Client: An arginine stands on a helix of my target, beside a strand and a run of hydrophobic side chains. The protein is RaiA, the bacterial ribosome-associated translation inhibitor.

The target sequence is: MEVLIEGKDFIITDDVRNHINEKLSKLSFAEDKVTKIHFFISTTPISTTLCEIDVFVDHTKVFAQHEHNDWKIAITDAINKAHDLIIKERKKKKTSKLREARKKRQ

The starting minibinder is: PDLEKVRDSDPKLVRTMLSFLERKGMMDAIVEKAERNSVTVRAGDKRYRFTFENGIVFLNRLN

Co-folded model of the target and the binder:
């Protein structure tokens, strides 16, 4: 699994790195299904923080984002949204496997 | 980039850096500094620092 955190007009300090490490280390989803996670963290023209997350799960991509004046909240809430979407994609994959198995019998 | 300059850098750091550079069309970027857990490159007038910690690559644009 590849994880890249990219800052644009946002400096990734030690505090930012520690926060991301803490939040990612607590996520308990199937890592063997996630191939890449890419964060884009930026400061907006109105001085809020925007955190955008692309998560690549098998052959699909889910996208989550959150904007907040507190960078910790922007990152935490974007991660939580991304996690919820990964759970949804895992459920979709189970359903697709069942449909493919039924087609094979037909 | 010159892969000999990053031969002592962590393979995950290098792989992630190369993936980023390829996606941005910056495979001609010049390696300015390379350490086990840090690589700095220049692409045109832009400088990027990739750092590696606990399986995560962090990217800062320096200018």
């Amino acid at each position: 699994m590849e994880v890249l955190i990219e800052g644009k007009d946002f400096i990734i300090t030690d505090d930012v790195r520690n926060h991301i490490n803490e939040k990612l280390s607590k996520l308990s989803f199937a890592e063997d299904k996630v191939t890449k996670i890419h964060f884009f963290i930026s400061t907006t023209p109105i001085s809020t923080t925007l955190c955008e997350i692309d998560v690549f799960v098998d052959h699909t991509k889910v996208f989550a984002q959150h904007e907040h004046n507190d960078w910790k909240i922007a990152i935490t809430d974007a991660i939580n949204k991304a996690h919820d979407l990964i759970i949804k994609e895992r459920k979709k994959k189970k359903t697709s496997k069942l449909r493919e198995a039924r087609k094979k019998r037909q | 980039p010159d892969l000999e300059k990053v031969r002592d850098s962590d393979p995950k750091l290098v792989r992630t850096m190369l993936s980023f550079l390829e996606r941005k069309g910056m495979m001609d970027a010049i390696v300015e500094k390379a350490e086990r857990n840090s690589v700095t490159v220049r692409a045109g007038d832009k400088r990027y620092r990739f750092t590696f910690e606990n399986g995560i690559v962090f990217l800062n644009r320096l200018n």

How do they meet?

Consultant: Every structure and binding effect I describe is predicted by computation, not measured. That arginine, target R17, forms a salt bridge with binder E53. The binder's fourth strand pairs with the target's strand through the backbones of V57 and L59, while its first helix lies over target E2 and L4. Each candidate edits the working design, meaning the best so far.

Client: What does V57→I do, in the binder's fourth strand?

Consultant: It is predicted to impair binding, so valine stays. V57 makes backbone hydrogen bonds with target V3 and I5 and rests against L4. With isoleucine there is no reliable placement of the binder, so contacts cannot explain the loss.

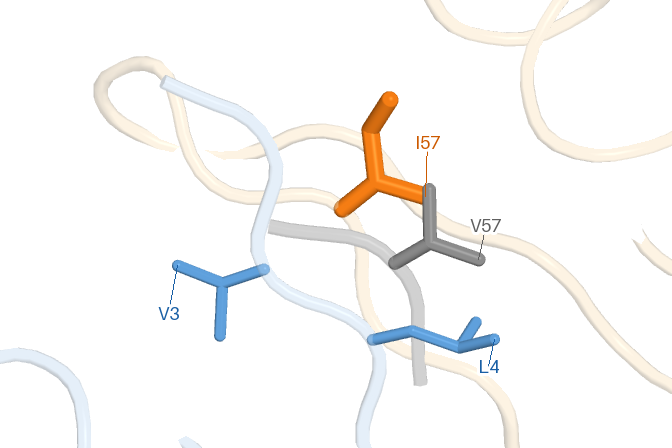
V57→I near target V3 and L4, with the old side chain gray, the new one orange and target residues blue. Here and below, any dashes link polar atoms that lie close in one sampled model; only those that persist from model to model count as bonds in the text.

Client: And R23→K, in the binder's first helix?

Consultant: The score is about level, and R23 remains. Both side chains put a positive charge near target K36, so any repulsion presumably persists.

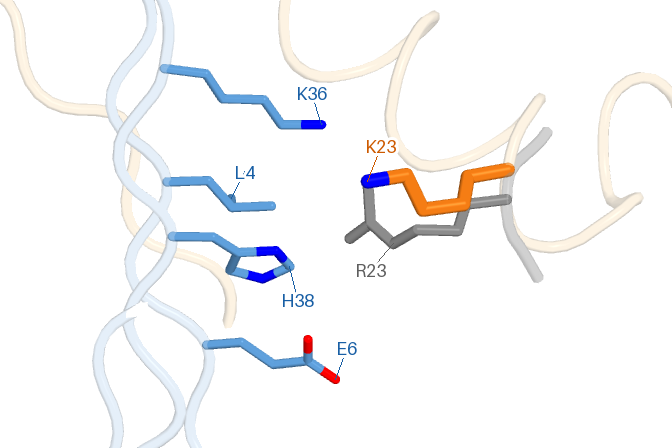
R23→K with target L4, E6, K36 and H38.

Client: What about I56→L, on the pairing strand?

Consultant: This candidate is superior by the score and becomes the working design. Isoleucine touches target V3, I5, N21 and L24, between strand and helix; leucine here keeps all but I5. The contacts don't explain the gain, though branching farther from the backbone may suit this mostly hydrophobic spot.

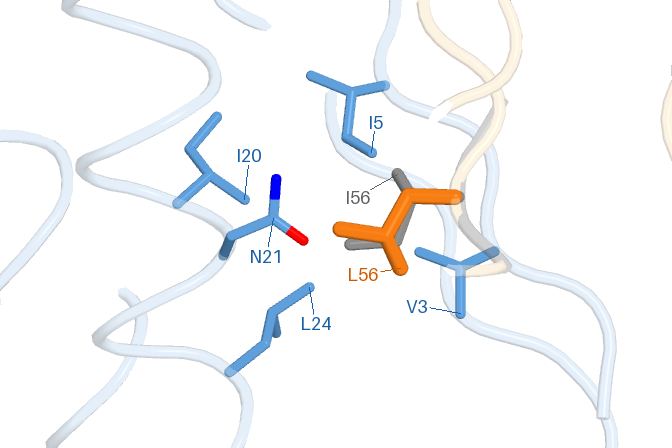
I56→L among target V3, I5, I20, N21 and L24.

Client: How does E53→A fare, on the binder's third strand?

Consultant: It is far inferior by the score. Alanine cannot make glutamate's salt bridge with target R17, and the complex can no longer be modelled with confidence.

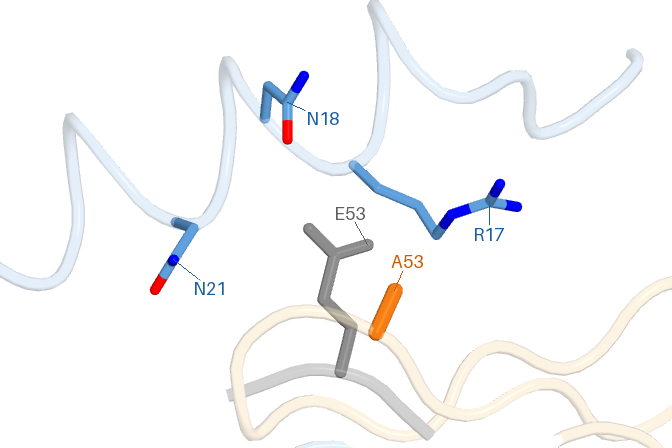
E53→A beside target R17, N18 and N21.

Client: And E53→N?

Consultant: That is predicted to impair binding severely, again with no dependable structure. Asparagine is polar, but neutral and shorter than glutamate, so it may not reach target R17.

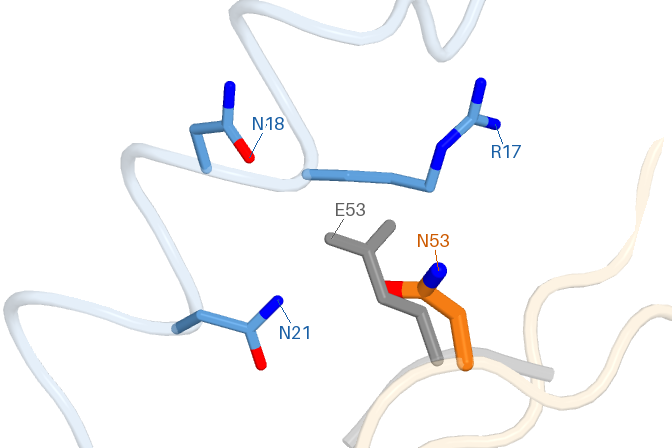
E53→N beside target R17, N18 and N21.

Client: What happens with E53→K?

Consultant: By the score it is far inferior, and E53 stays. The binder's position is uncertain, but replacing target R17's negative partner with a positive one plausibly turns attraction into repulsion.

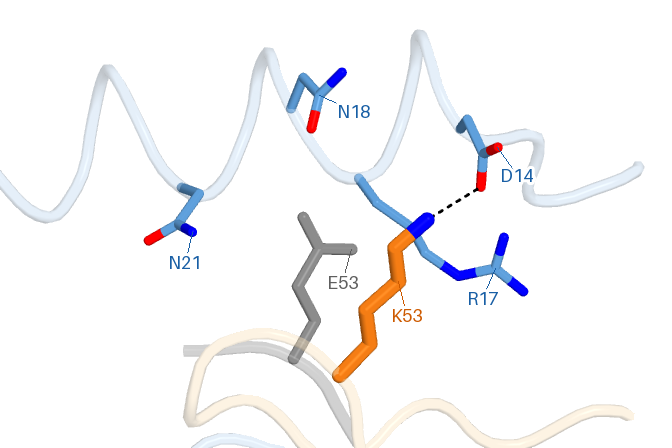
E53→K with target D14, R17, N18 and N21.

Client: What of T16→I, in the first helix?

Consultant: It is predicted to improve binding and is carried forward. Like threonine, isoleucine lies against target E2 and L4, but its larger nonpolar surface probably suits the leucine better. Binder R15 also gains a salt bridge with target E2, which may contribute.

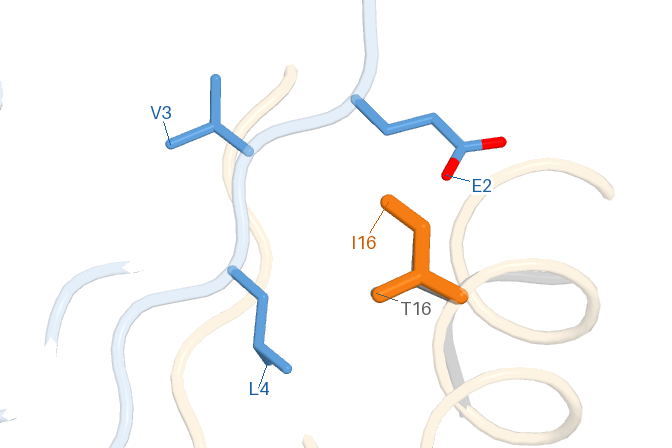
T16→I over target E2, V3 and L4.

Client: One helical turn along, what does F20→N do?

Consultant: It is superior by the score, so N20 joins L56 and I16 in the working design. Asparagine keeps phenylalanine's contact with target L4. Elsewhere, binder R23 gains a hydrogen bond to target H38 and binder K24 a salt bridge with target E6, while binder F58 loses touch with target I20. Removing the bulky ring may let the helix bring its polar side chains within reach of partners.

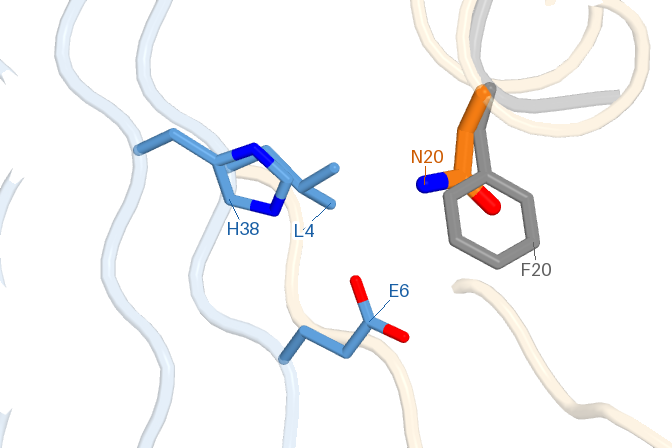
F20→N near target L4, E6 and H38.

Client: Back on the pairing strand, how about F58→L?

Consultant: The edit is predicted to impair binding greatly and is dropped. Leucine meets target I5, I12 and R17 just as phenylalanine does. However, binder L56 loses target L24, and binder E53 now leans on R17 and approaches the negative target D14. I infer that the smaller side chain fills the space differently and disturbs its neighbours.

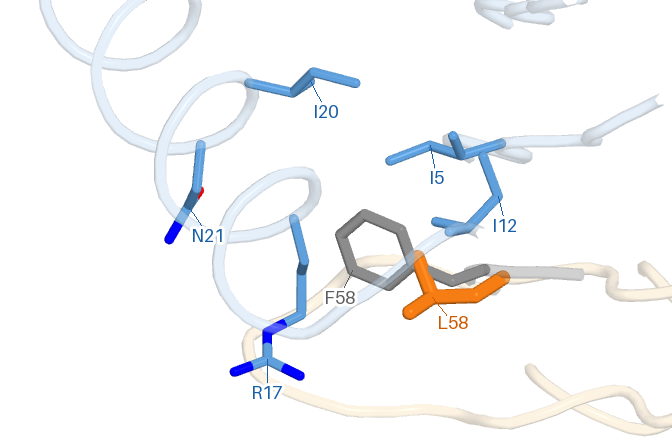
F58→L among target I5, I12, R17, I20 and N21.

Client: And L56→H?

Consultant: That candidate is inferior by the score, so leucine stays. Histidine keeps target V3 and L24 and makes a hydrogen bond to N21, but lacks the I5 contact that leucine has in the current working design. The new bond apparently doesn't repay putting a polar ring among hydrophobic residues.

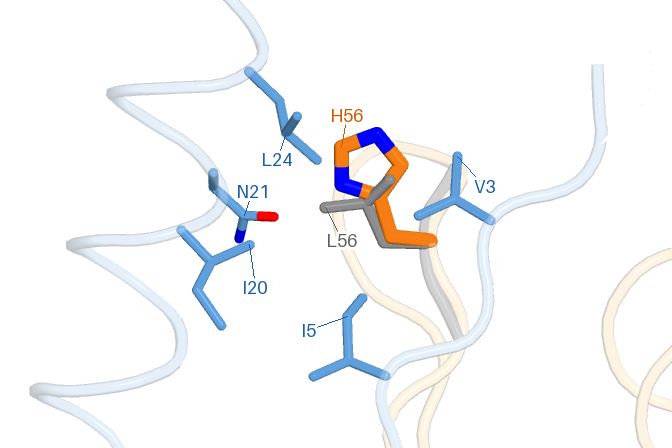
L56→H among target V3, I5, I20, N21 and L24.

Client: What does F58→Y give?

Consultant: A design far inferior by the score. Tyrosine retains the contacts with target I5, I12 and R17, yet binder L56 again parts from target L24, and binder E53 nears target D14. The added hydroxyl may be hard to accommodate without shifting the binder.

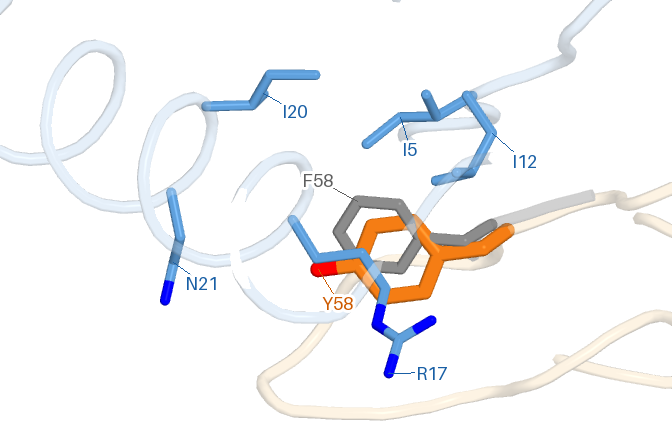
F58→Y with target I5, I12, R17, I20 and N21.

Client: And F58→W?

Consultant: It is predicted to impair binding sharply, and F58 remains. Tryptophan adds target I20 and N21 to phenylalanine's contacts, while binder N54 comes against N21 and binder L56 loses it. Touching more of the target need not mean fitting better: this spot seems to prefer phenylalanine's particular size and shape.

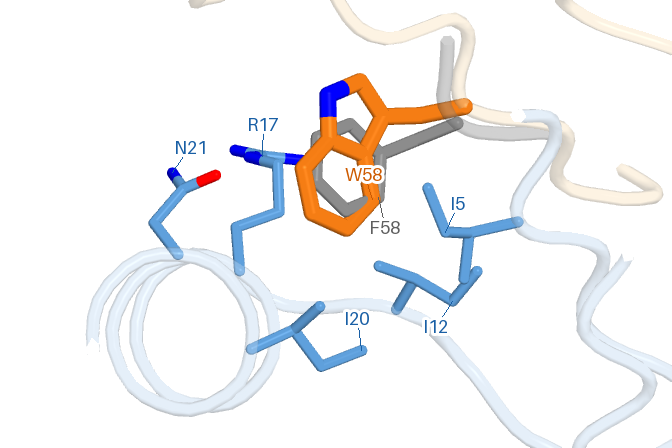
F58→W amid target I5, I12, R17, I20 and N21.

Client: How does E53→Q compare?

Consultant: Predicted binding is about unchanged, so the working design keeps E53. Glutamine trades the salt bridge for hydrogen bonds to target R17 and N18 and lies along R17, while binder F58 regains target I20. Set beside alanine, asparagine and lysine, this suggests that reach and the ability to accept hydrogen bonds matter more than negative charge itself, although those edits belong to an earlier working design.

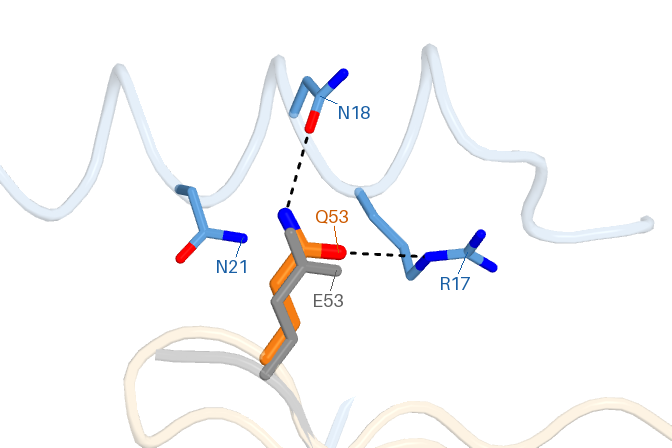
E53→Q beside target R17, N18 and N21.

Client: Farther along the pairing strand, what about N60→Y?

Consultant: It is far inferior by the score and is not kept. Asparagine touches target I12 and hydrogen-bonds to its backbone. Tyrosine still touches I12 but bonds to target R17 instead, and binder L59 loses its backbone hydrogen bond with target G7. The large ring may pry open this end of the strand pairing.

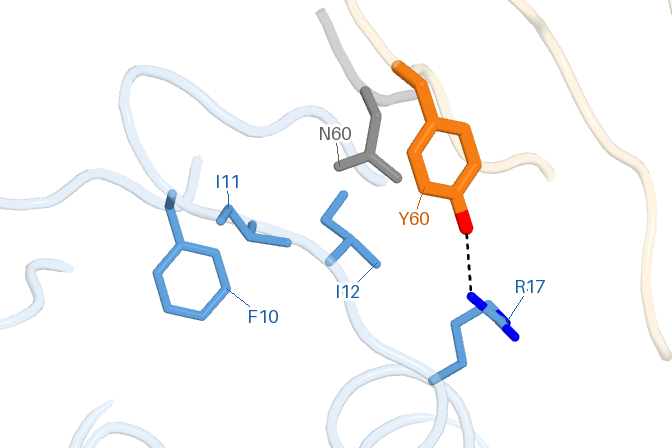
N60→Y near target F10, I11, I12 and R17.

Client: What is the effect of I16→E, in the helix?

Consultant: It is predicted to impair binding heavily, so I16 stays. Glutamate loses the contact with target L4 and remains against target E2, placing two negative charges together. Lost hydrophobic contact and repulsion probably both count.

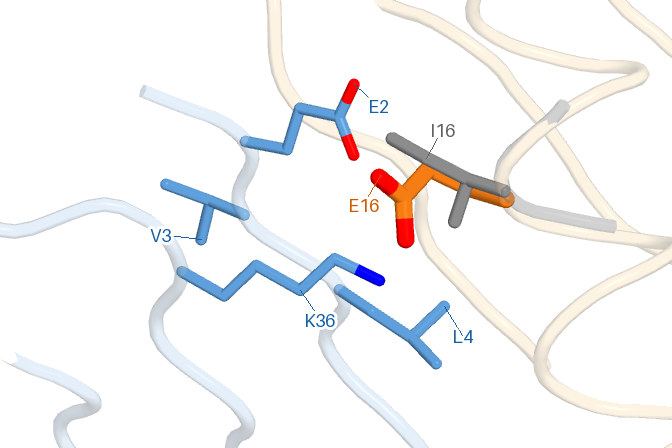
I16→E with target E2, V3, L4 and K36.

Client: And R23→K on the present working design?

Consultant: It makes little difference by the score, and arginine is retained. Lysine gives up the hydrogen bond to target H38 and sits near target K36. That suggests the H38 bond contributes little by itself.

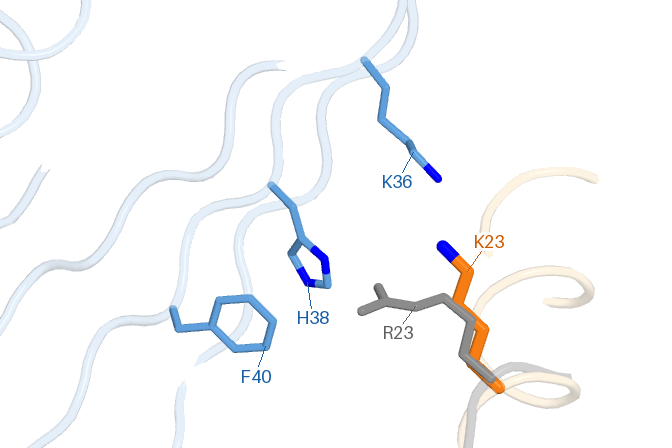
R23→K near target K36, H38 and F40.

Client: What about N60→L?

Consultant: This candidate is far inferior by the score, and N60 stays. Leucine is close to asparagine in size, but its side chain cannot hydrogen-bond to the backbone of target I12. No trustworthy complex emerges, so that explanation is an inference, though tyrosine loses the same bond.

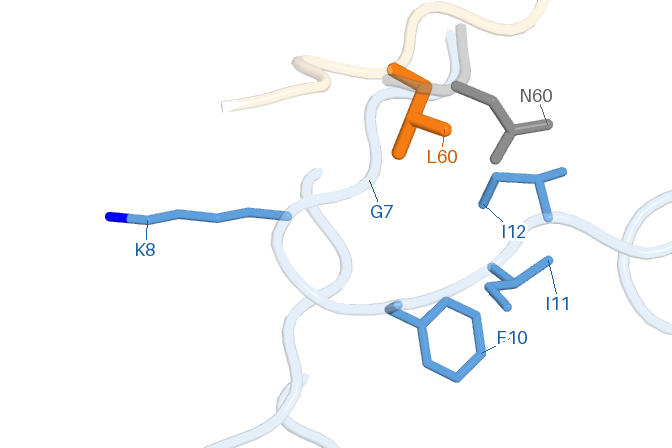
N60→L with target G7, K8, F10, I11 and I12.

Client: Which design is best overall?

Consultant: The one carrying I56→L, T16→I and F20→N. It is far superior to the start by the score, and its interface is predicted with confidence.

Its sequence is: PDLEKVRDSDPKLVRIMLSNLERKGMMDAIVEKAERNSVTVRAGDKRYRFTFENGLVFLNRLN

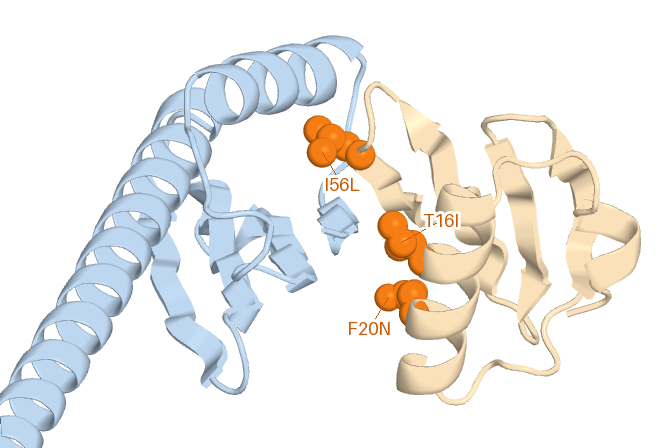
The whole final complex, with the target pale blue, the binder pale orange and the side chains changed by I56→L, T16→I and F20→N as orange spheres.

Client: So what does this target want from a binder?

Consultant: The predictions favor a strand that pairs with the backbone of target V3, I5 and G7, here through binder V57 and L59. Along it, they favor leucine at 56 against target V3, I5 and L24, phenylalanine at 58 against target I5, I12 and R17, and asparagine at 60 to reach the backbone of target I12. Binder position 53 does best with glutamate or glutamine facing target R17.

On the binder's helix, they favor hydrophobic isoleucine at 16 and asparagine over phenylalanine at 20, both on target L4, with binder R15 and K24 pairing with target E2 and E6. Position 23 accepts arginine or lysine.

They argue against a short or positive side chain at binder position 53, a negative one at 16, histidine at 56 and isoleucine at 57. Leucine or tyrosine at 60 is costly in these predictions, as is replacing F58 even with a close relative.